The target is a DUF3263 domain-containing protein from Nocardia.

Target sequence: MNYDSSWVRSSMSQLGFLQSARSIDAELGPLIDFAIRWAPFGGADCGDLLISFGVGRRSFVEMVHAGLRPRRTDNQQVRWLKRRLLDALASAWHVDTAASPGSVR

Starting antibody Fv, with heavy (H:) and light (L:) chains each numbered sequentially: VH: QVQLVQSGAEVKKPGSSVKVSCKASGYTFSKGVISWVRQAPGQGLEWMGRIAVRISNTNYAQKFQGRVTITADKSTSTAYMELSSLRSEDTAVYYCARLVLLTDYGFALLYWGQGTTVTVSS VL: QSVLTQPPSASGTPGQRVTISCSGSSSNIGAHGANWYQQLPGTAPKLLIYDNNKRLRGVPDRFSGSKSGTSASLAISGLQSEDEADYYCAAYDDSLEVWVFGGGIKLTVL

Co-folded model of the target and the binder:
């Protein structure tokens, strides 16, 4: 998956739709926005996450995933968009490799 | 200038609670992260927990889980730490400290309050 | 029991070089490096070194830091009487998601 500026613009539009449909808890919107913007860089480093949200990378990813979890009341379009963003962000942020130590200095 | 000013010393009985305040100035409080660190007499520094004010998200050290509550009031730029079920071993100086990103990857608790002495005695 | 391990004390004479050690793990010092604090009696800790070897503005260049694997060191060259203080290493721990401190080391200048 190539996480270029076009992907970011499209994903931000999709987040905007999910927010206007009131399908995302308001306090989690800023975290998902941040996750999309940092996807081209493979995610943000621990210091940036701690400063912005007070959490490390593991907790941040978990909060973003929670914010994109489908609700029973979501229609199929909302469910599809949430799943698409979840899968893309998991890949971009290397969730499966998150068991490794944080960024190397 | 960033400043963290804490409430005054407290003397408490075992089993009671204490709530220490930390008033911040010189930065955007609503976007900051405040930690609480304590130091018993003659002992080292012990991190208790923190609040990310922007999203009201807290995390506590396991030792204090269930006894500590950290809150913030954006309208007064003040963070609070409340420790319940006090015991004599909770006698300590309690500090608030602000997290700062200093360089690309350098982050630290840079700005510290003056400390609040809490004495627990019967 | 401190997550980061430091010796309890150290001493030196004016002009000497003193090295203070701190031992951690892959989840803390190994992952994010170490910070160093100086604490004078009755005062809050003062940050000296961050990200292993970077001096905060205003810290004399006789203070230096380094990291080797999961261990960190603070060196003070040209030791002066005002360097008599407690010194703490600190690191963020990815596994615990907390800040961890060493037990502190009392440096005496003889």

All structures and binding outcomes described here are computed, not measured.

Design 1 changes H:alanine 52 to leucine in CDR-H2, where the alanine rests against target Phe53. For this substitution, predicted binding is far lower than for the starting design. The variant has no reliable bound arrangement, which suggests that the space beside target Phe53 is too tight for leucine. The starting design remains the incumbent.

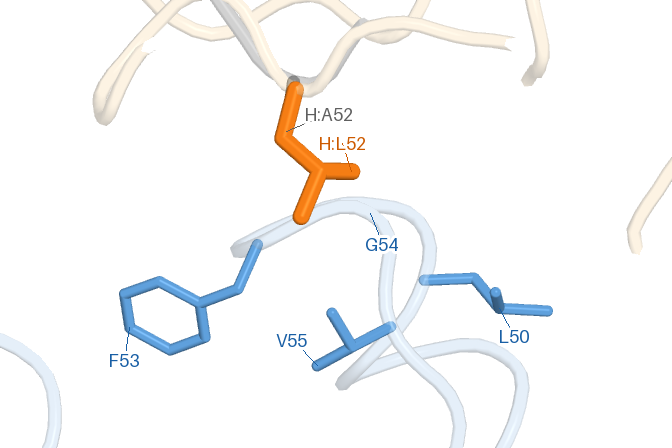
H:alanine 52 (gray) to leucine (orange), overlaid on the earlier pose, with target Leu50, Phe53, Gly54 and Val55 in blue. The close-ups each come from a single predicted structure, whose polar contacts are dashed; the discussion ignores those that don't recur across predictions.

Design 2 changes H:valine 100 to phenylalanine in CDR-H3 and L:aspartate 51 to tyrosine in CDR-L2. The valine grazes target Ile51, while the aspartate has no consistent target contact. With both substitutions, the binder is predicted to grip the target less well. Its placement is uncertain. Either aromatic ring could crowd nearby loops, but their effects cannot be separated.

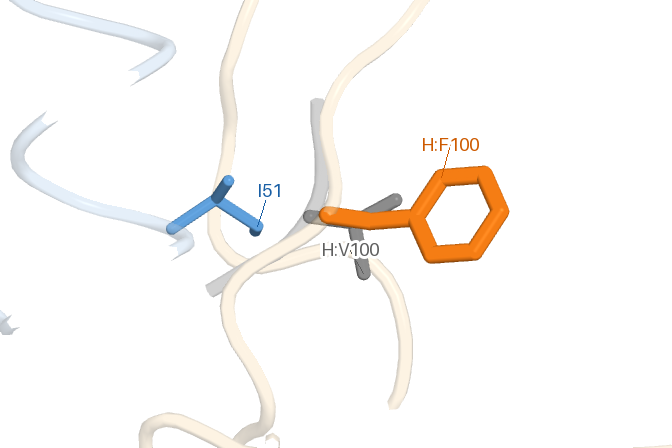
H:valine 100 to phenylalanine, beside target Ile51.

Design 3 changes H:arginine 54 to asparagine in CDR-H2 and L:glutamate 97 to lysine in CDR-L3. The arginine brushes target Pro30, Ser52 and Phe53, and the glutamate hydrogen-bonds to target Ser59, including its backbone. This pair worsens modelled binding sharply. No dependable complex emerges. Lysine cannot accept hydrogen bonds as glutamate does, a plausible cause, although the asparagine may contribute.

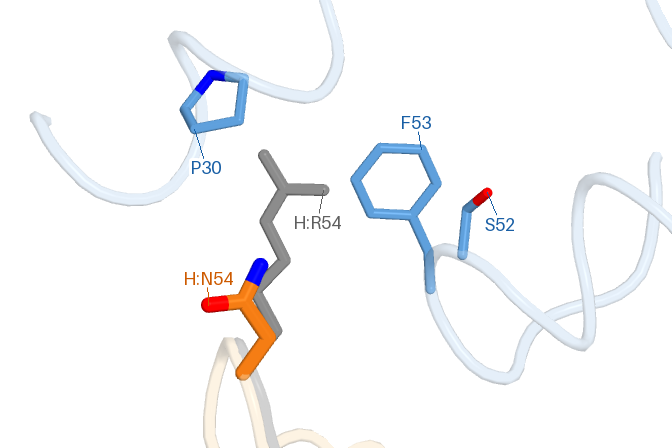
H:arginine 54 to asparagine, overlaid on the earlier pose, with target Pro30, Ser52 and Phe53.

Design 4 changes H:leucine 99 to valine in CDR-H3, where the leucine lies against target Leu50 and Ile51. In silico, the substitution should raise affinity, and this design becomes the incumbent. Valine retains only target Ile51, but H:Val33 gains contact with target Ser52 and Phe53, and H:Arg54 settles against target Pro30. The shorter hydrophobic side chain probably lets the neighbouring loops sit closer to the target.

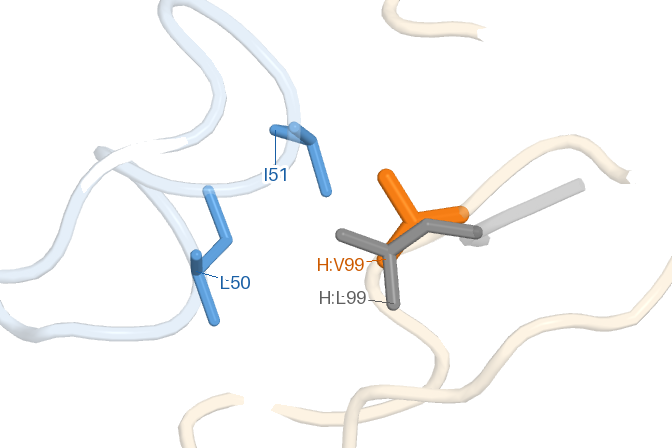
H:leucine 99 to valine, with target Leu50 and Ile51.

Design 5 changes H:phenylalanine 29 to isoleucine at a CDR-H1 position with no sustained target contact. With isoleucine in place, the binder is predicted to underperform the incumbent. The new residue also stays clear of the target, while the incumbent's salt bridge between L:Glu97 and target Arg58 disappears. The effect is presumably indirect, perhaps because the phenylalanine ring supports the loop from within.

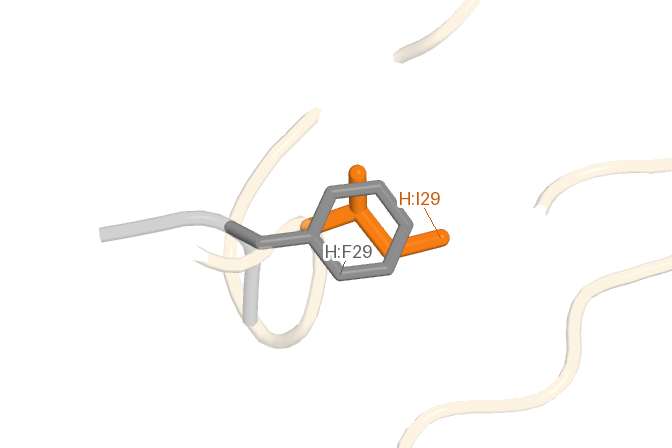
H:phenylalanine 29 to isoleucine, with no target residue near enough to show.

Design 6 changes H:valine 53 to isoleucine in CDR-H2, where the valine makes no persistent contact with the target. The computed outcome is no real change in binding, and the incumbent stays. Isoleucine does not engage the target either, so its extra carbon appears tolerated but unused.

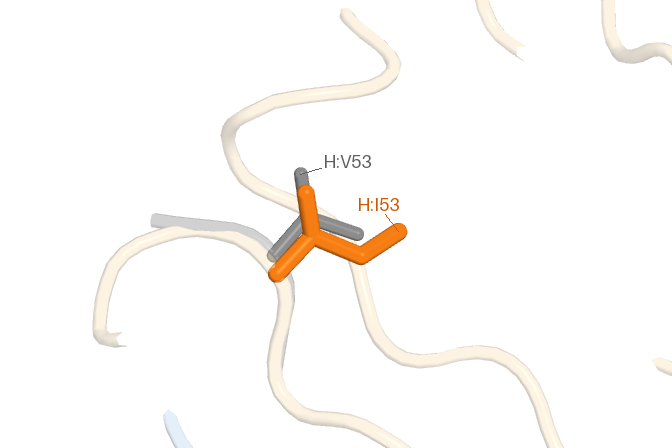
H:valine 53 to isoleucine, with no target residue within drawing range.

Design 7 returns H:valine 99 to leucine and changes L:tyrosine 92 to tryptophan in CDR-L3. The valine contacts target Ile51, and the tyrosine contacts target Cys46 and Leu50. For this pair, predicted binding is lower. Tryptophan keeps the tyrosine's partners, leucine regains target Leu50, and L:Glu97 gains a hydrogen bond to the backbone of target Ser59. However, H:Val33 and H:Arg54 lose the contacts acquired in design 4. That reversal points to leucine as the likely cause and leaves the tryptophan's own effect unresolved.

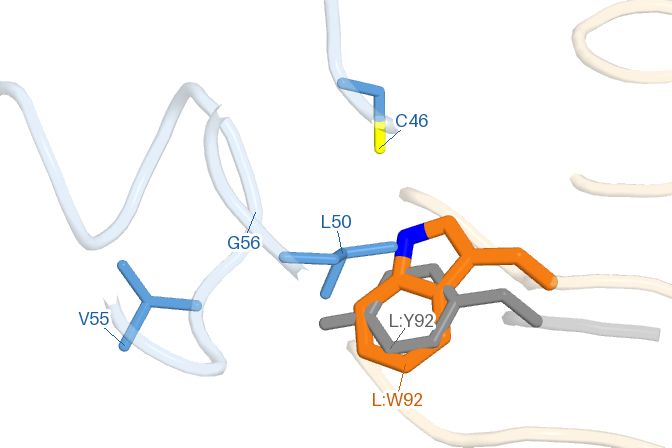
L:tyrosine 92 to tryptophan, with target Cys46, Leu50, Val55 and Gly56.

Design 8 changes H:valine 99 to serine, replacing a side chain that meets target Ile51. With serine, the binder is expected to hold the target far more weakly. No convincing bound structure results. Serine is small and polar, so it probably offers too little hydrophobic surface. Together with the leucine result, this suggests that the position needs a compact but nonpolar residue.

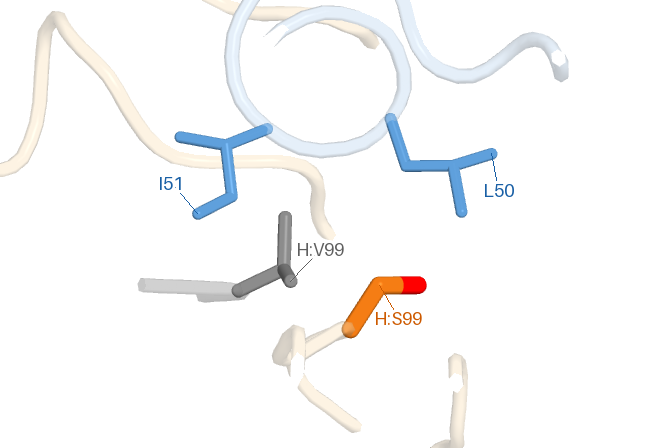
H:valine 99 to serine, with target Leu50 and Ile51.

Design 9 changes L:histidine 32 to leucine in CDR-L1 and L:tyrosine 92 to asparagine. Both original rings touch target Cys46, and the tyrosine also reaches target Leu50. Together, the substitutions greatly worsen predicted binding. The new contacts cannot be assigned reliably. Loss of ring surface against this target helix is a reasonable explanation, though neither substitution is tested alone.

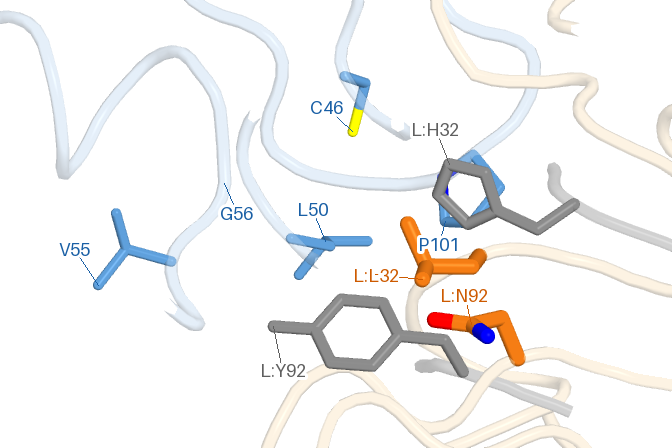
L:tyrosine 92 to asparagine and L:histidine 32 to leucine, with target residues including Cys46 and Leu50.

Design 10 changes H:arginine 50 to glutamate in CDR-H2 and L:histidine 32 to glutamine. The arginine lies against target Gly54 and hydrogen-bonds to its backbone, while the histidine touches target Cys46. In silico, the pair should lower affinity substantially. The binder finds no well-defined position. Glutamate cannot donate a hydrogen bond to a backbone carbonyl, which may explain the loss, but the glutamine could share responsibility.

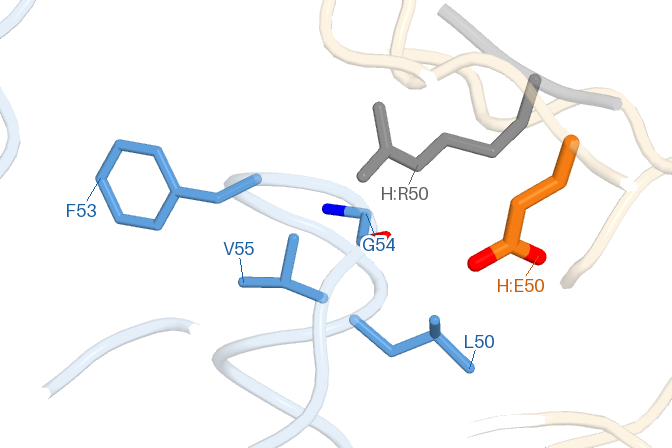
H:arginine 50 to glutamate, with target Leu50, Phe53, Gly54 and Val55.

Design 11 changes H:lysine 31 to histidine in CDR-H1 and H:isoleucine 55 to histidine in CDR-H2. The lysine skims target Ile51 and Ser52, whereas the isoleucine nestles against target Pro30, Leu31 and Phe53. With both histidines in place, the modelled binder falls far behind the incumbent. Its bound geometry is unresolved. A polar ring probably suits the isoleucine's hydrophobic patch poorly, although an effect from replacing the lysine cannot be excluded.

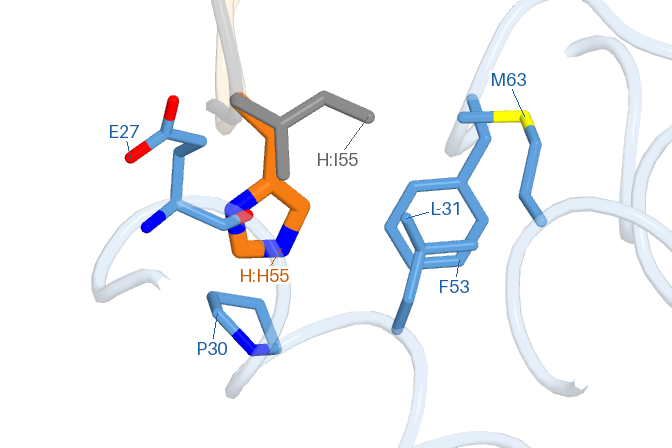
H:isoleucine 55 to histidine, overlaid on the earlier pose, with target Glu27, Pro30, Leu31, Phe53 and Met63.

Design 12 changes H:arginine 54 to leucine, where the arginine rests on target Pro30. The predicted outcome is a gain in binding, making this design the incumbent. Leucine keeps the proline contact, while H:Ile55 loses its own contact with that proline and L:Glu97 loses its salt bridge to target Arg58. These changes do not by themselves explain the gain. A nonpolar side chain may simply suit the proline ring better than a flexible, charged one.

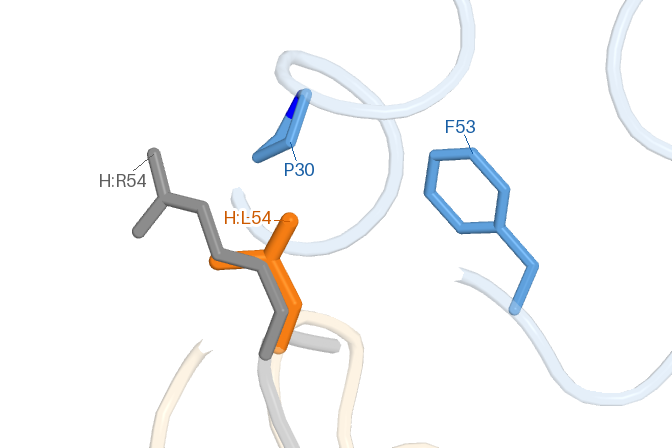
H:arginine 54 to leucine, with target Pro30 and Phe53.

Design 13 changes L:histidine 32 to methionine and L:tyrosine 92 to phenylalanine. The histidine contacts target Cys46, and the tyrosine contacts target Cys46 and Leu50. For this pair, computed binding is steady, and neither substitution is kept. Methionine meets target Cys46, phenylalanine retains only target Leu50, and L:Glu97 adds contact with target Val55 and a hydrogen bond to the backbone of target Gly56. The tyrosine hydroxyl and histidine ring therefore seem dispensable in this combination.

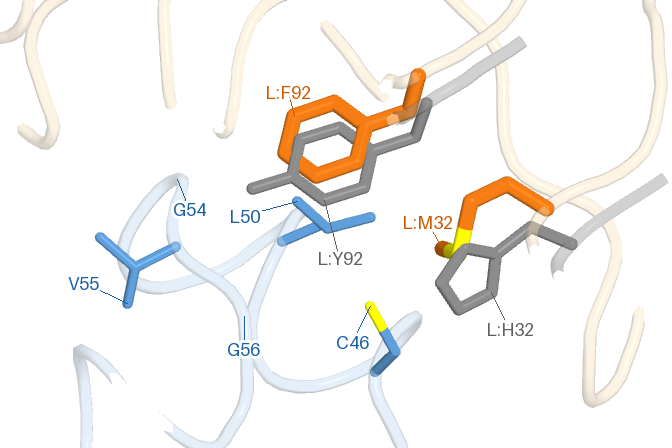
L:tyrosine 92 to phenylalanine and L:histidine 32 to methionine, with target residues including Cys46, Leu50 and Val55.

Design 14 changes H:tyrosine 105 to histidine in CDR-H3 and L:tyrosine 92 to tryptophan. H:Tyr105 only grazes target Asp45, while L:Tyr92 lies against target Cys46 and Leu50. With these substitutions, the binder is predicted to grip the target better, and both pass into the incumbent. Histidine remains in marginal contact with target Asp45, and tryptophan keeps only target Leu50. No added contact accounts for the improvement. The broader ring may cover the leucine more effectively, but neither substitution can be credited alone.

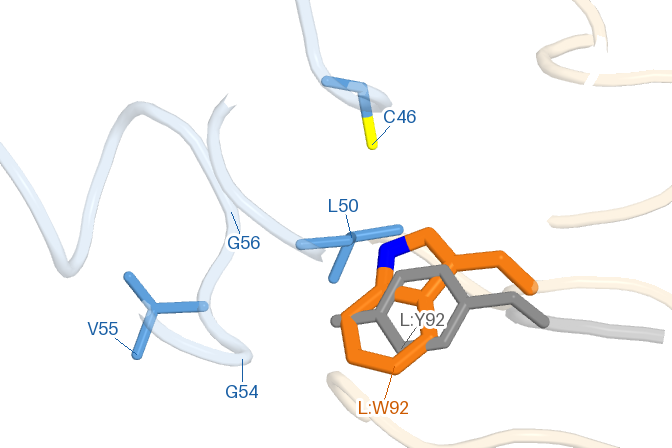
L:tyrosine 92 to tryptophan, with target Cys46, Leu50, Gly54, Val55 and Gly56.

Design 15 changes L:glutamate 97 to tyrosine. In the incumbent, the glutamate again forms a salt bridge with target Arg58, and it hydrogen-bonds to target Ser59. The substitution severely worsens predicted binding. Tyrosine only brushes those residues, probably because a bulky neutral ring cannot reproduce the charge and hydrogen-bond geometry of a carboxylate.

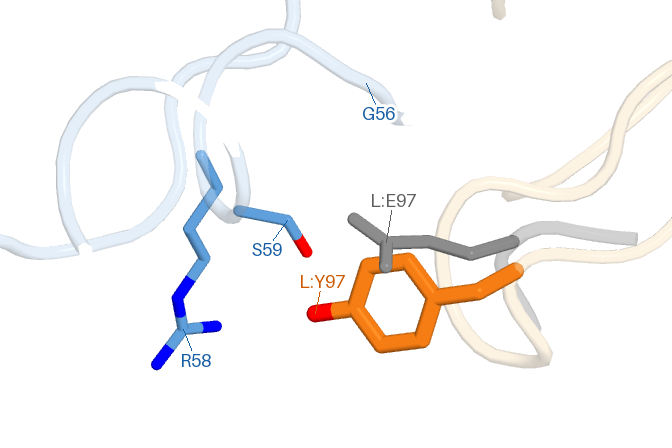
L:glutamate 97 to tyrosine, with target Gly56, Arg58 and Ser59.

Design 14 is the best overall, with predicted binding far stronger than that of the starting design. It carries H:leucine 99 to valine, H:arginine 54 to leucine, H:tyrosine 105 to histidine and L:tyrosine 92 to tryptophan.

Final sequence: VH: QVQLVQSGAEVKKPGSSVKVSCKASGYTFSKGVISWVRQAPGQGLEWMGRIAVLISNTNYAQKFQGRVTITADKSTSTAYMELSSLRSEDTAVYYCARVVLLTDHGFALLYWGQGTTVTVSS VL: QSVLTQPPSASGTPGQRVTISCSGSSSNIGAHGANWYQQLPGTAPKLLIYDNNKRLRGVPDRFSGSKSGTSASLAISGLQSEDEADYYCAAWDDSLEVWVFGGGIKLTVL

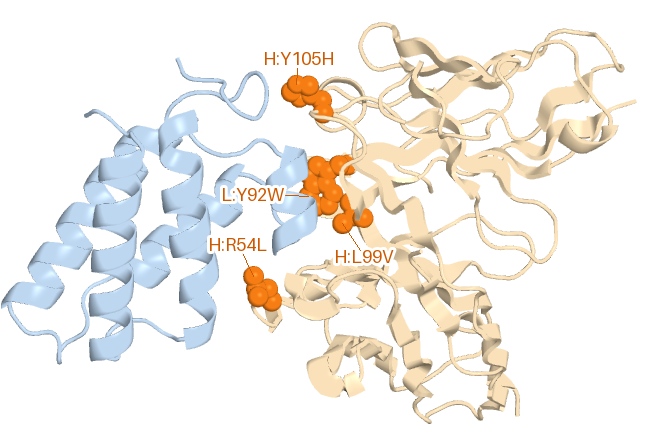
The final complex, with the target in pale blue, the binder in pale orange and side chains that differ from the start as orange spheres.

The predictions favor a closely fitted hydrophobic surface over the target stretch from Cys46 to Gly54. Compact side chains suit its centre, with H:Val99 on target Ile51, H:Ala52 on target Phe53 and H:Val33 spanning target Ile51 to Gly54. The larger H:Leu101 and H:Phe107 cover the helix around target Gly47, while nonpolar H:Leu54 and H:Ile55 meet target Pro30 and Phe53, respectively. An aromatic residue at L:92 appears to suit target Leu50, with tryptophan favored when paired with H:His105. Target Cys46 accepts histidine at L:32, or methionine alongside L:Phe92.

The favored polar anchors are a hydrogen-bond donor, H:Arg50, for the backbone of target Gly54 and an acidic residue, L:Glu97, for target Arg58 and Ser59. Single substitutions argue against extra bulk at H:52, leucine or serine at H:99, and replacing the carboxylate at L:97 or the ring at H:29. Paired substitutions argue, less conclusively, against charge reversal at either anchor, polar residues at H:55, small polar residues at L:92, and aromatic rings added together at H:100 and L:51.